Designing a minibinder against an Algihabitans nuclear transport factor 2 family protein

A phenylalanine on a strand stands out among the many charged side chains at this site on the target, a nuclear transport factor 2 family protein from Algihabitans. The binder has 70 residues and three helices. All structures and binding outcomes here are computed, and none is measured.

Target sequence: MDEPMQAPDDPSRQDRTSDAPAQGDTGPNDTERNAEAQAALAEDVEALLATFQDRLLERDFDALRELMTDDFTYVDQKGFTLDRPSLLERERRGAENKPETEIQHRLLSATGDGRSAEALVELRFRTVIRRGSSETVYEGRGRERVTLAREASSWRFKAVVIEEQKMTRNGQAAGEEAIEEMHRGS

Starting binder: MEKKLTEKQKRIVFSFFYHNAVYFKDEEDAVESVIKVFPSFYDGKPSEALIKQFKELYREAKKEYEERRR

Here is the predicted structure of the unmutated complex.
Amino acid sequence: MDEPMQAPDDPSRQDRTSDAPAQGDTGPNDTERNAEAQAALAEDVEALLATFQDRLLERDFDALRELMTDDFTYVDQKGFTLDRPSLLERERRGAENKPETEIQHRLLSATGDGRSAEALVELRFRTVIRRGSSETVYEGRGRERVTLAREASSWRFKAVVIEEQKMTRNGQAAGEEAIEEMHRGS
Amino acid sequence: MEKKLTEKQKRIVFSFFYHNAVYFKDEEDAVESVIKVFPSFYDGKPSEALIKQFKELYREAKKEYEERRR
């Protein structure tokens, strides 16, 4: 029920609750303005995640590079670090070896300001690898902590840390070796 | 441009090979990859001496990767 509406005909319509307050510095509305600012940040982060996924599916690795900072780092669950060229080479090899892959992401949280942000992202994937007459189905869910930086008016990925990964191989629980096997491909 | 890797470049190449060790099909694949990924480490075509350095770093990194897994 959206009873705070000023007029029944307000064409800007509706979210739920109340109209967004004007940008101001008043004490009682600081919590509401902060929540609204973080929601707007979450929308920007969601757009970046969607763009990255689109470029990955298009196999446009030059565009992917431009979405990452020069000092980008990726840290896997064992604590091993990849830099930007190393991660992109891994993704390029993955695309060559895994033509049947579905990926979905979900933004769990985002906090930050106009220059930097941190997000928690859930990823799910399903990959089918065929070797001769054999078929192996890999399915997984992971959670990553993502650091973002705003450079030249654009958000870029600065860091990714893998916090949790769960995977099955043909429906059976599997560990990180299944991830490595999947990346070797067919 | 120097034909041998600097100490910093050796660390970068070792780390590259180590963190991708499971993804390379063989040593030749790994060496081709490092040549493609790090063209700024040499001029034009990599020398035979540089290729030998890449191979040695790959073998060391792969050995280290396998030892840490088991």
């Amino acid at each position: 029920m959206d009873e705070p509406m000023q007029a029944p005909d307000d064409p800007s319509r509706q979210d739920r609750t109340s109209d967004a307050p004007a940008q101001g510095d008043t004490g009682p509305n600081d919590t509401e303005r902060n929540a609204e600012a973080q929601a707007a940040l979450a929308e920007d982060v969601e757009a970046l995640l969607a763009t990255f996924q689109d470029r990955l599916l298009e196999r446009d690795f030059d565009a992917l590079r431009e979405l990452m900072t020069d000092d980008f780092t990726y840290v896997d669950q064992k604590g091993f670090t990849l830099d930007r060229p190393s991660l992109l080479e891994r993704e390029r090899r993955g695309a060559e070896n895994k033509p049947e892959t579905e990926i979905q992401h979900r933004l769990l949280s985002a906090t930050g300001d106009g220059r930097s942000a941190e997000a928690l992202v859930e990823l799910r994937f399903r990959t089918v690898i065929r070797r001769g007459s054999s078929e192996t189905v890999y399915e997984g869910r992971g959670r990553e902590r993502v650091t973002l930086a705003r450079e030249a008016s654009s958000w870029r990925f600065k860091a990714v840390v893998i916090e949790e990964q769960k995977m099955t191989r043909n429906g059976q629980a599997a560990g990180e070796e299944a991830i490595e096997e999947m990346h070797r491909g067919s | 441009m120097e034909k041998k890797l600097t100490e910093k470049q050796k660390r970068i190449v070792f780390s590259f090979f180590y963190h991708n060790a499971v993804y390379f099909k063989d040593e030749e694949d790994a060496v081709e990859s490092v040549i493609k990924v790090f063209p700024s480490f040499y001029d034009g075509k990599p020398s035979e001496a540089l290729i030998k350095q890449f191979k040695e770093l790959y073998r060391e990194a792969k050995k280290e990767y396998e030892e840490r897994r088991r």

That phenylalanine is target F80, and it meets binder helices 1 and 3. Nearby target helices present E89, R90, R93, E180 and H183. Each mutant is made from and compared with the template, meaning the best design so far.

What does Y18F/H19A/S40D do to the starting binder?

Prediction: Predicted affinity rises sharply, and this mutant becomes the template. On helix 1, F18 rests against target F80 as the tyrosine did. A19 gives up the histidine's contacts with target F80 and T81 but keeps L82, and its backbone hydrogen bonds to R90. Loop position 40 stays out of contact. A small residue at 19 may let the helix seat better, though no substitution is isolated.

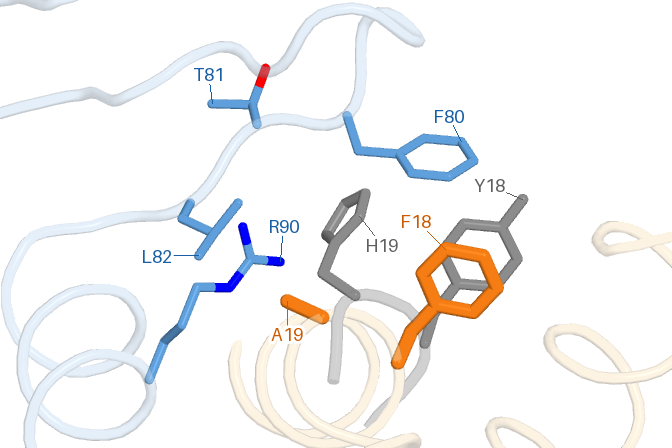
H19A and Y18F beside target F80, T81, L82 and R90, with old side chains gray, new ones orange and target residues blue. These views use one predicted model apiece and draw its polar contacts as dashes; the description keeps to bonds found in a majority of the models.

How does S33N/R68I fare?

Prediction: Predicted affinity falls steeply. In the template, S33 on helix 2 hydrogen bonds to target E89, and R68 on helix 3 lies against target F80. The mutant cannot be placed reliably, so its own contacts are unknown.

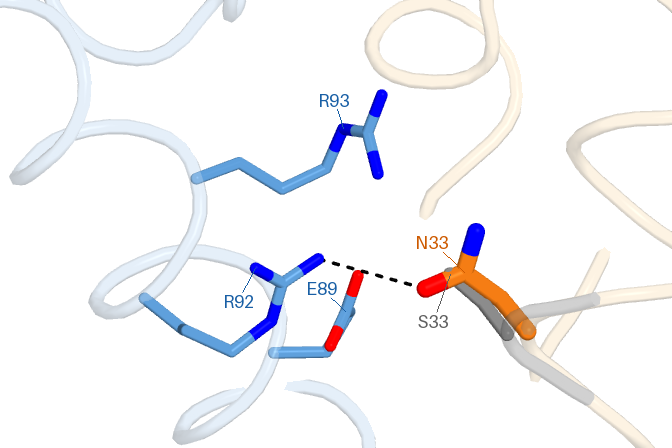
S33N near target E89, R92 and R93.

What follows from F16N/V22F/R70K?

Prediction: There is a large fall in predicted affinity. On helix 1, N16 hydrogen bonds to target S86 but loses the phenylalanine's packing against E89. F22 meets target E180 and H183 without the valine's contact to R184, and terminal position 70 has no lasting partner either way. The new hydrogen bond may be poor compensation for a lost aromatic surface.

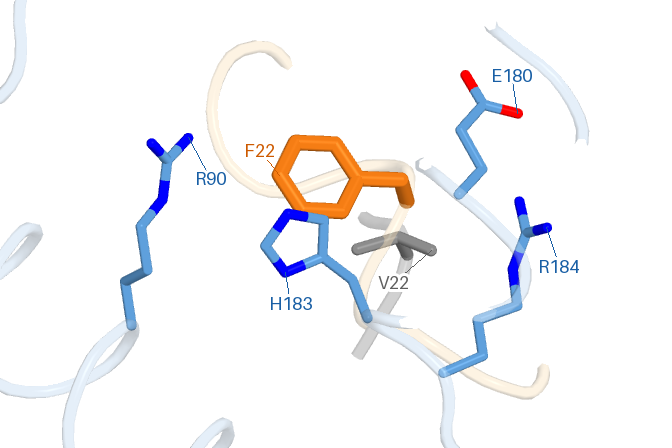
V22F among target R90, E180, H183 and R184.

What if the binder carries A19Q/F24E?

Prediction: Modelled affinity falls a long way, and no dependable complex emerges. Template A19 sits against target L82, while F24, in the loop after helix 1, lies along target R93. Glutamate could in principle pair with that arginine, but either position may prefer nonpolar packing.

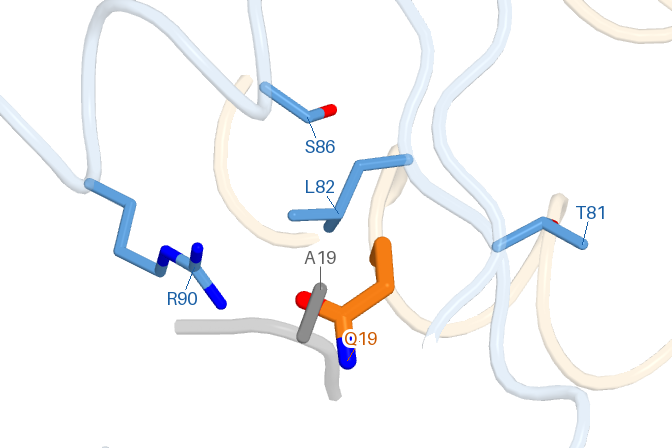
A19Q beside target T81, L82, S86 and R90.

Where does F16Y/V22Y/R68V lead?

Prediction: Predicted affinity falls heavily, with the binding arrangement left uncertain. Three packing sites change together: binder F16 against target S86 and E89, V22 against target E180, H183 and R184, and R68 against target F80. Tyrosine may be too bulky at 22, but the effects cannot be separated.

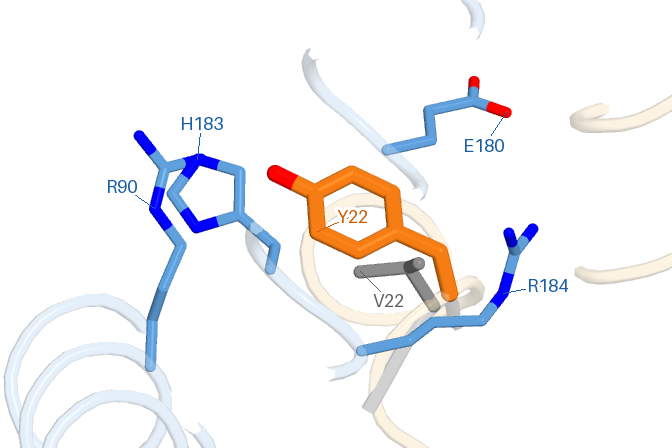
V22Y facing target E180, H183 and R184.

What is the effect of F18L/A19H/V22P?

Prediction: The mutant falls far below the template in predicted affinity and has no trustworthy pose. All three substitutions alter the face of helix 1 that meets target F80, L82 and the helix bearing H183. Proline lacks a backbone amide hydrogen and may distort helix 1, while histidine returns bulk to position 19.

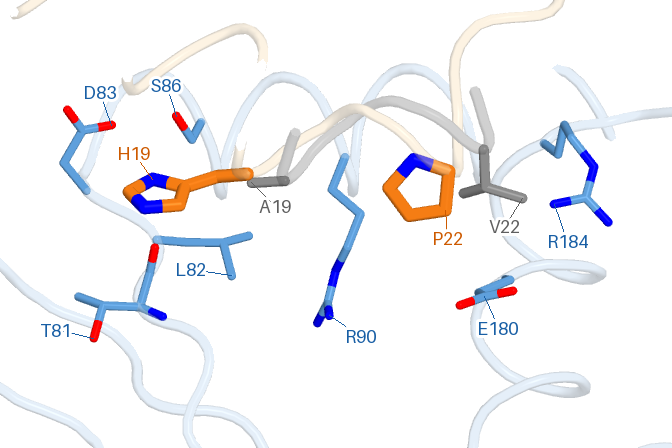
A19H and V22P near target L82, R90, E180 and R184.

Does S33A/V34A/F54L make a difference?

Prediction: Predicted affinity is about unchanged, and the template is kept. A33 loses the serine's hydrogen bond to target E89 and only grazes E89 and R93, which suggests that the bond is dispensable. Binder positions 34 and 54, on helices 2 and 3, have no persistent target contact before or after.

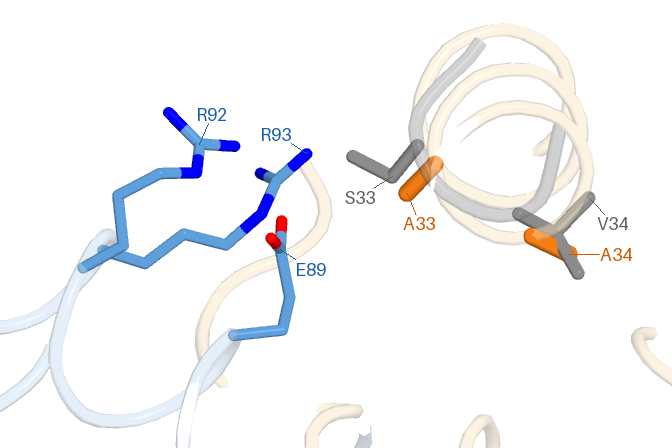
S33A and V34A with target E89, R92 and R93.

How does the binder respond to Y23W/D29N/R68M?

Prediction: Its computed affinity falls sharply, and its placement becomes unreliable. Template Y23, on helix 1, nestles among target R90, R93 and G94 and hydrogen bonds to H183, a fit that tryptophan may not reproduce. The mutant also removes the charge behind the salt bridge from helix 2 residue D29 to target R93, and replaces the arginine on target F80.

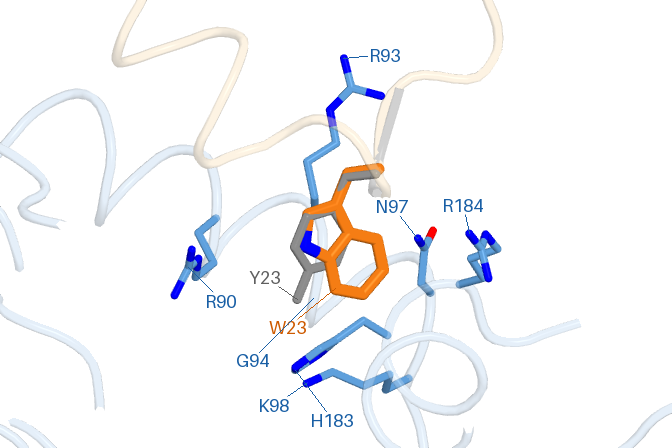
Y23W laid onto the template's pose, near target R90, R93, G94 and H183.

And Y23H/F24Y/D29N?

Prediction: Predicted affinity falls greatly, with no convincing bound structure. Binder Y23, F24 and D29 all engage target R93 in the template, the rings by packing and the carboxylate by charge. Changing them together plausibly breaks up the cradle around that arginine.

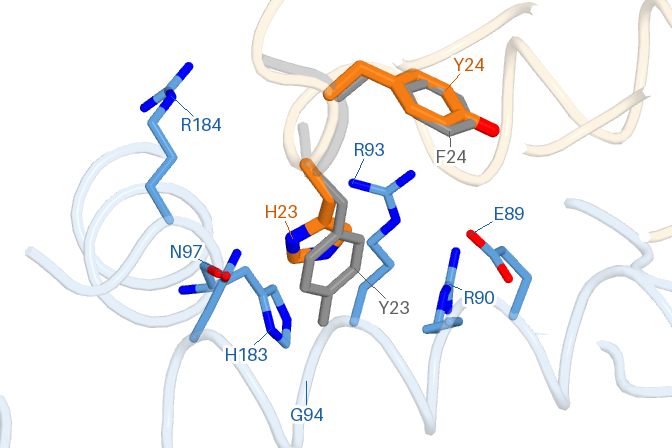
Y23H and F24Y superimposed on the template's pose, beside target R90, R93 and H183.

What comes of F38H/Y42K/R69Y?

Prediction: Predicted affinity rises, and all three substitutions enter the template. Loop residue H38 keeps the phenylalanine's contact with target P85 and adds a hydrogen bond to D83. On helix 3, R69 had a salt bridge to target E180 but sat near the like charge of R184, whereas Y69 lies against target K78 and E176. Binder Y65 now meets target E180, and position 42 remains off the interface. The added bond and relief from repulsion may both help.

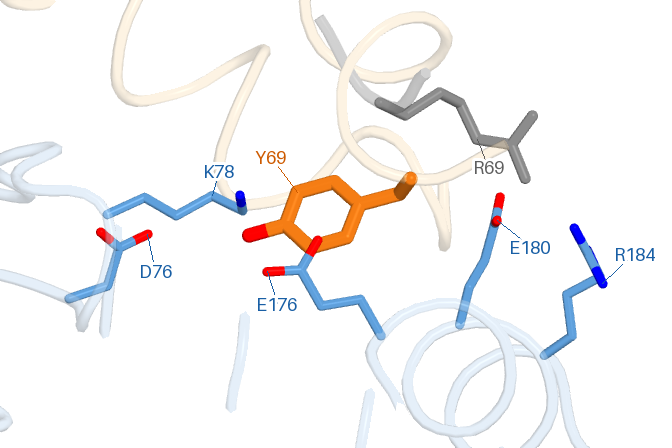
R69Y among target K78, E176, E180 and R184.

What does V22F/R70K do on this template?

Prediction: Predicted affinity falls. F22 retains the valine's contacts with target H183 and R184 and adds E180, but binder V37 loses target E89. K70 drops a faint contact with target E177. The larger ring may nudge the binder out of position, gaining one contact at the expense of another.

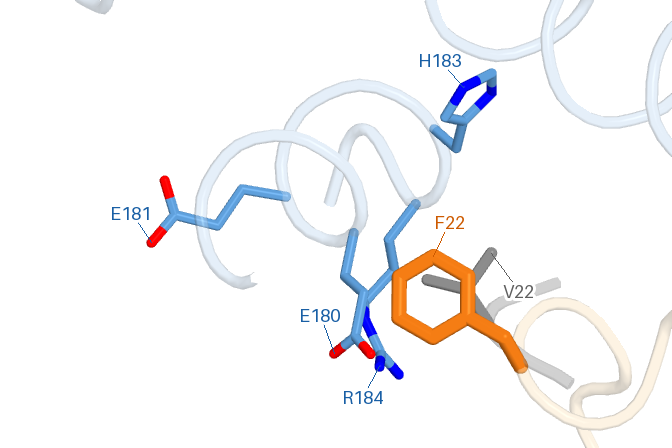
V22F beside target E180, H183 and R184.

How does V13A/F18Y compare?

Prediction: Modelled affinity rises, making this the new template. Both positions are on helix 1. The restored Y18 rests on target F80 just as phenylalanine did, and neither residue at 13 holds a target contact. The contacts do not explain the gain.

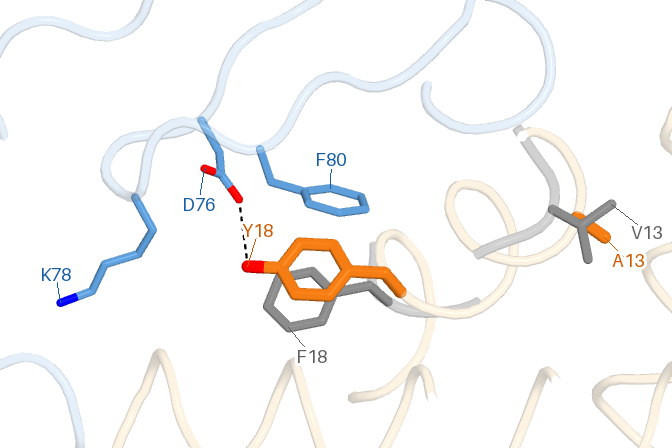
F18Y and V13A with target D76, K78 and F80.

What happens with F14Y/A19E/Y23K?

Prediction: A steep fall in predicted affinity follows, and the complex is not modelled reliably. Template F14, on helix 1, touches target F80, A19 touches target L82, and Y23 reaches from the target's R90 helix to H183. A charge beside the leucine and the loss of the bridging ring are both plausible costs.

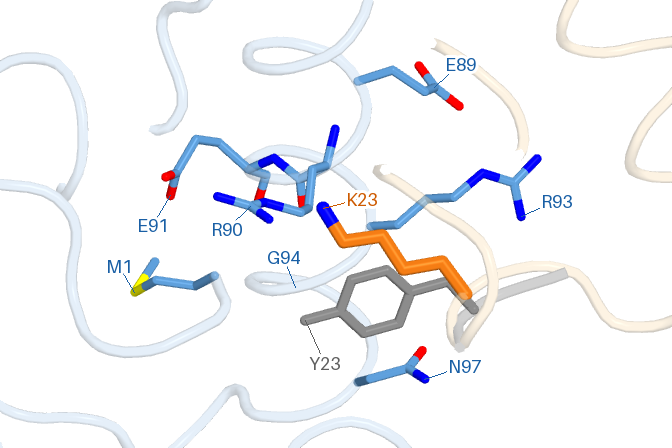
Y23K laid onto the template's pose, near target R90, R93, G94 and N97.

What about S15D/A19Y/R68A?

Prediction: Predicted affinity falls by a wide margin. On helix 1, D15 adds target T81 to its F80 contact, and Y19 extends beyond target L82 to F80 and R90 and hydrogen bonds to D76. However, A68 loses the arginine's packing on target F80 and hydrogen bonds with K78, while binder N20 lets go of target S86 and E89. The new contacts apparently fail to offset these losses.

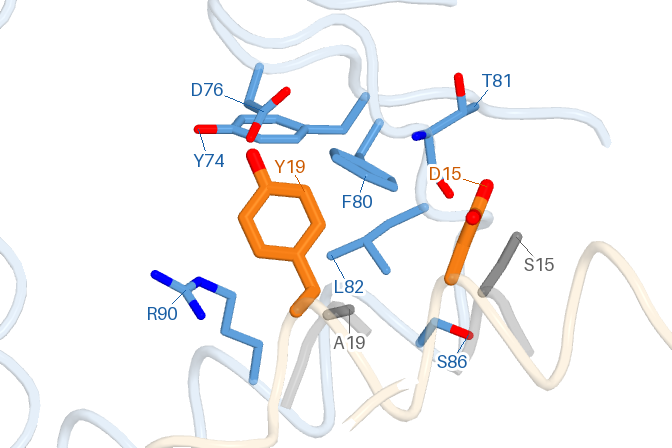
A19Y and S15D near target D76, F80, T81, L82 and R90.

How does N20H/P39D/R68E turn out?

Prediction: Computed affinity falls sharply. H20, on helix 1, keeps the asparagine's hydrogen bond to the target backbone at R90 but loses the one at S86. Loop residue D39 gives up the proline's contact with target P85. E68 forms a salt bridge with target K78, yet leaves F80 and approaches the like charge of E176, so the charge reversal may cost more than it brings.

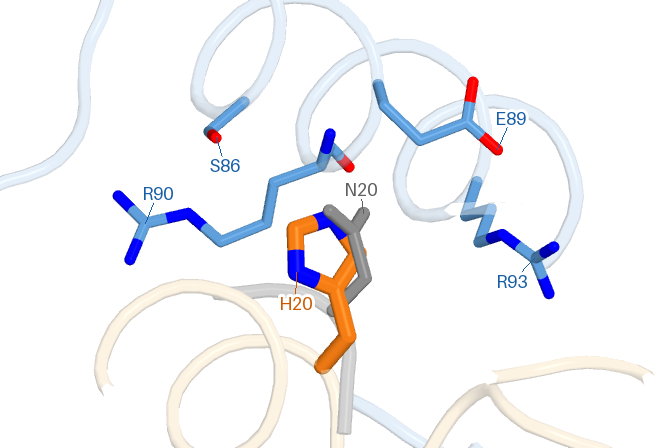
N20H beside target S86, E89, R90 and R93.

What results from S33W/Y65N?

Prediction: Predicted affinity falls far, and no pose can be trusted. Tryptophan may crowd the spot where binder S33 hydrogen bonds to target E89. On helix 3, asparagine removes the Y65 ring that leans on target E180.

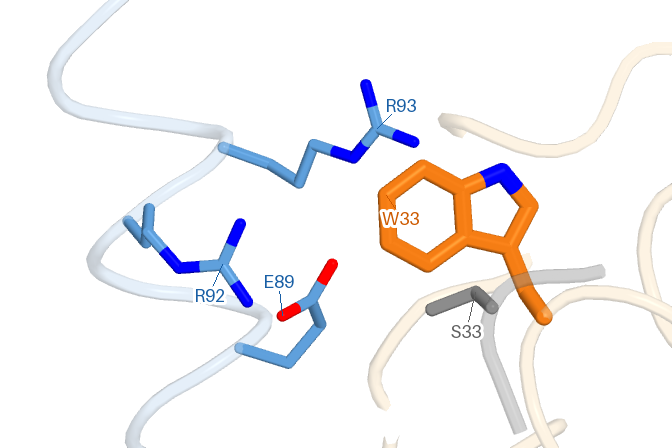
S33W facing target E89, R92 and R93.

Where does Y18M/S33Q leave the binder?

Prediction: Its predicted affinity falls steeply. M18 still touches target F80, while Q33 exchanges the hydrogen bond to target E89 for packing against R93. Since the mutant containing S33A tolerates losing that bond, the missing ring at 18 or the extra length at 33 seems a likelier cause.

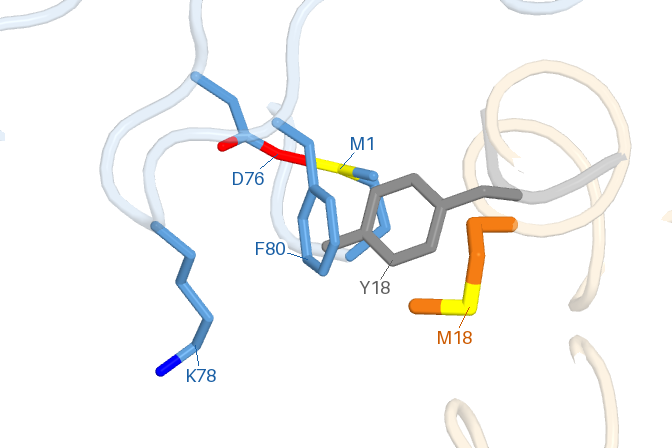
Y18M near target D76, K78 and F80.

What does A19L/Y69R bring?

Prediction: Predicted affinity falls, so the template stands. L19 reaches target F80 and R90 as well as L82, but binder N20 loses its hydrogen bonds to the target backbone, perhaps because helix 1 shifts. R69 only brushes target E177, whereas the tyrosine hydrogen bonds to D76 and rests on K78 in this template.

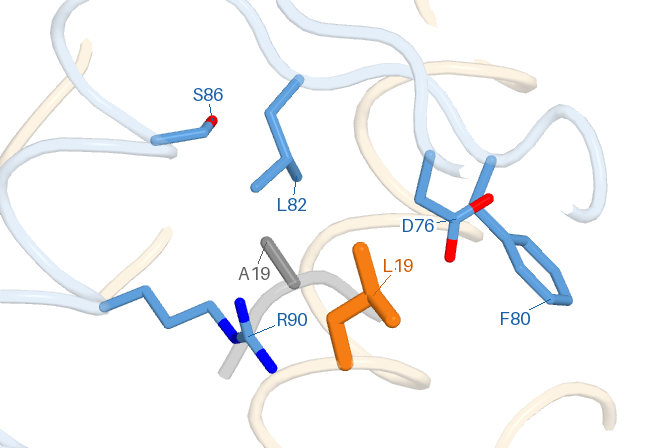
A19L among target F80, L82, S86 and R90.

The best design overall carries V13A/H19A/F38H/S40D/Y42K/R69Y relative to the start. Its predicted affinity is far higher, and its interface is modelled with confidence.

Final binder: MEKKLTEKQKRIAFSFFYANAVYFKDEEDAVESVIKVHPDFKDGKPSEALIKQFKELYREAKKEYEERYR

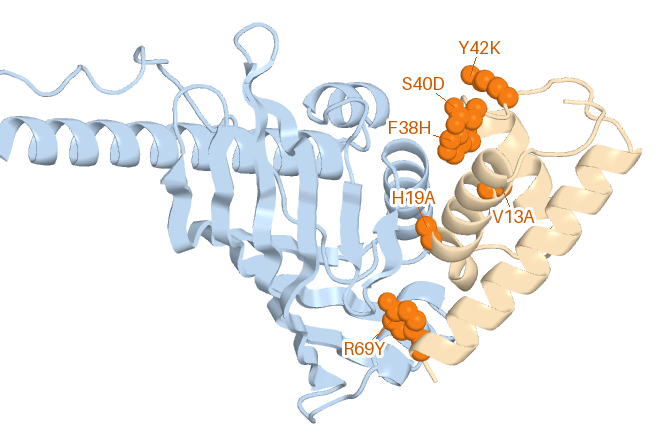
The whole final complex, with the target pale blue, the binder pale orange and side chains that differ from the start as orange spheres.

What does this target want from a binder? Every mutant combines substitutions, so preferences at single positions are inferences. The predictions favor an interface built on helix 1: an aromatic ring at 18 against target F80, a small alanine at 19 against target L82, and a compact valine at 22 beside target H183 and R184. Binder F16 covers target S86 and E89, and N20 hydrogen bonds to the target backbone. Binder Y23, F24 and D29 surround target R93 with rings and a negative charge.

Around that core, the predictions favor histidine at 38 near target D83 and P85, proline at 39 also on P85, tyrosine at 65 on target E180, arginine at 68 along target F80 and K78, and tyrosine at 69 beside target D76 and K78. They disfavor larger side chains at 19, 22 and 33, a nonaromatic residue at 18, and replacement of binder Y23 or R68. Extra contacts from a bulkier side chain are no guarantee of higher predicted affinity, especially when other binder residues lose theirs.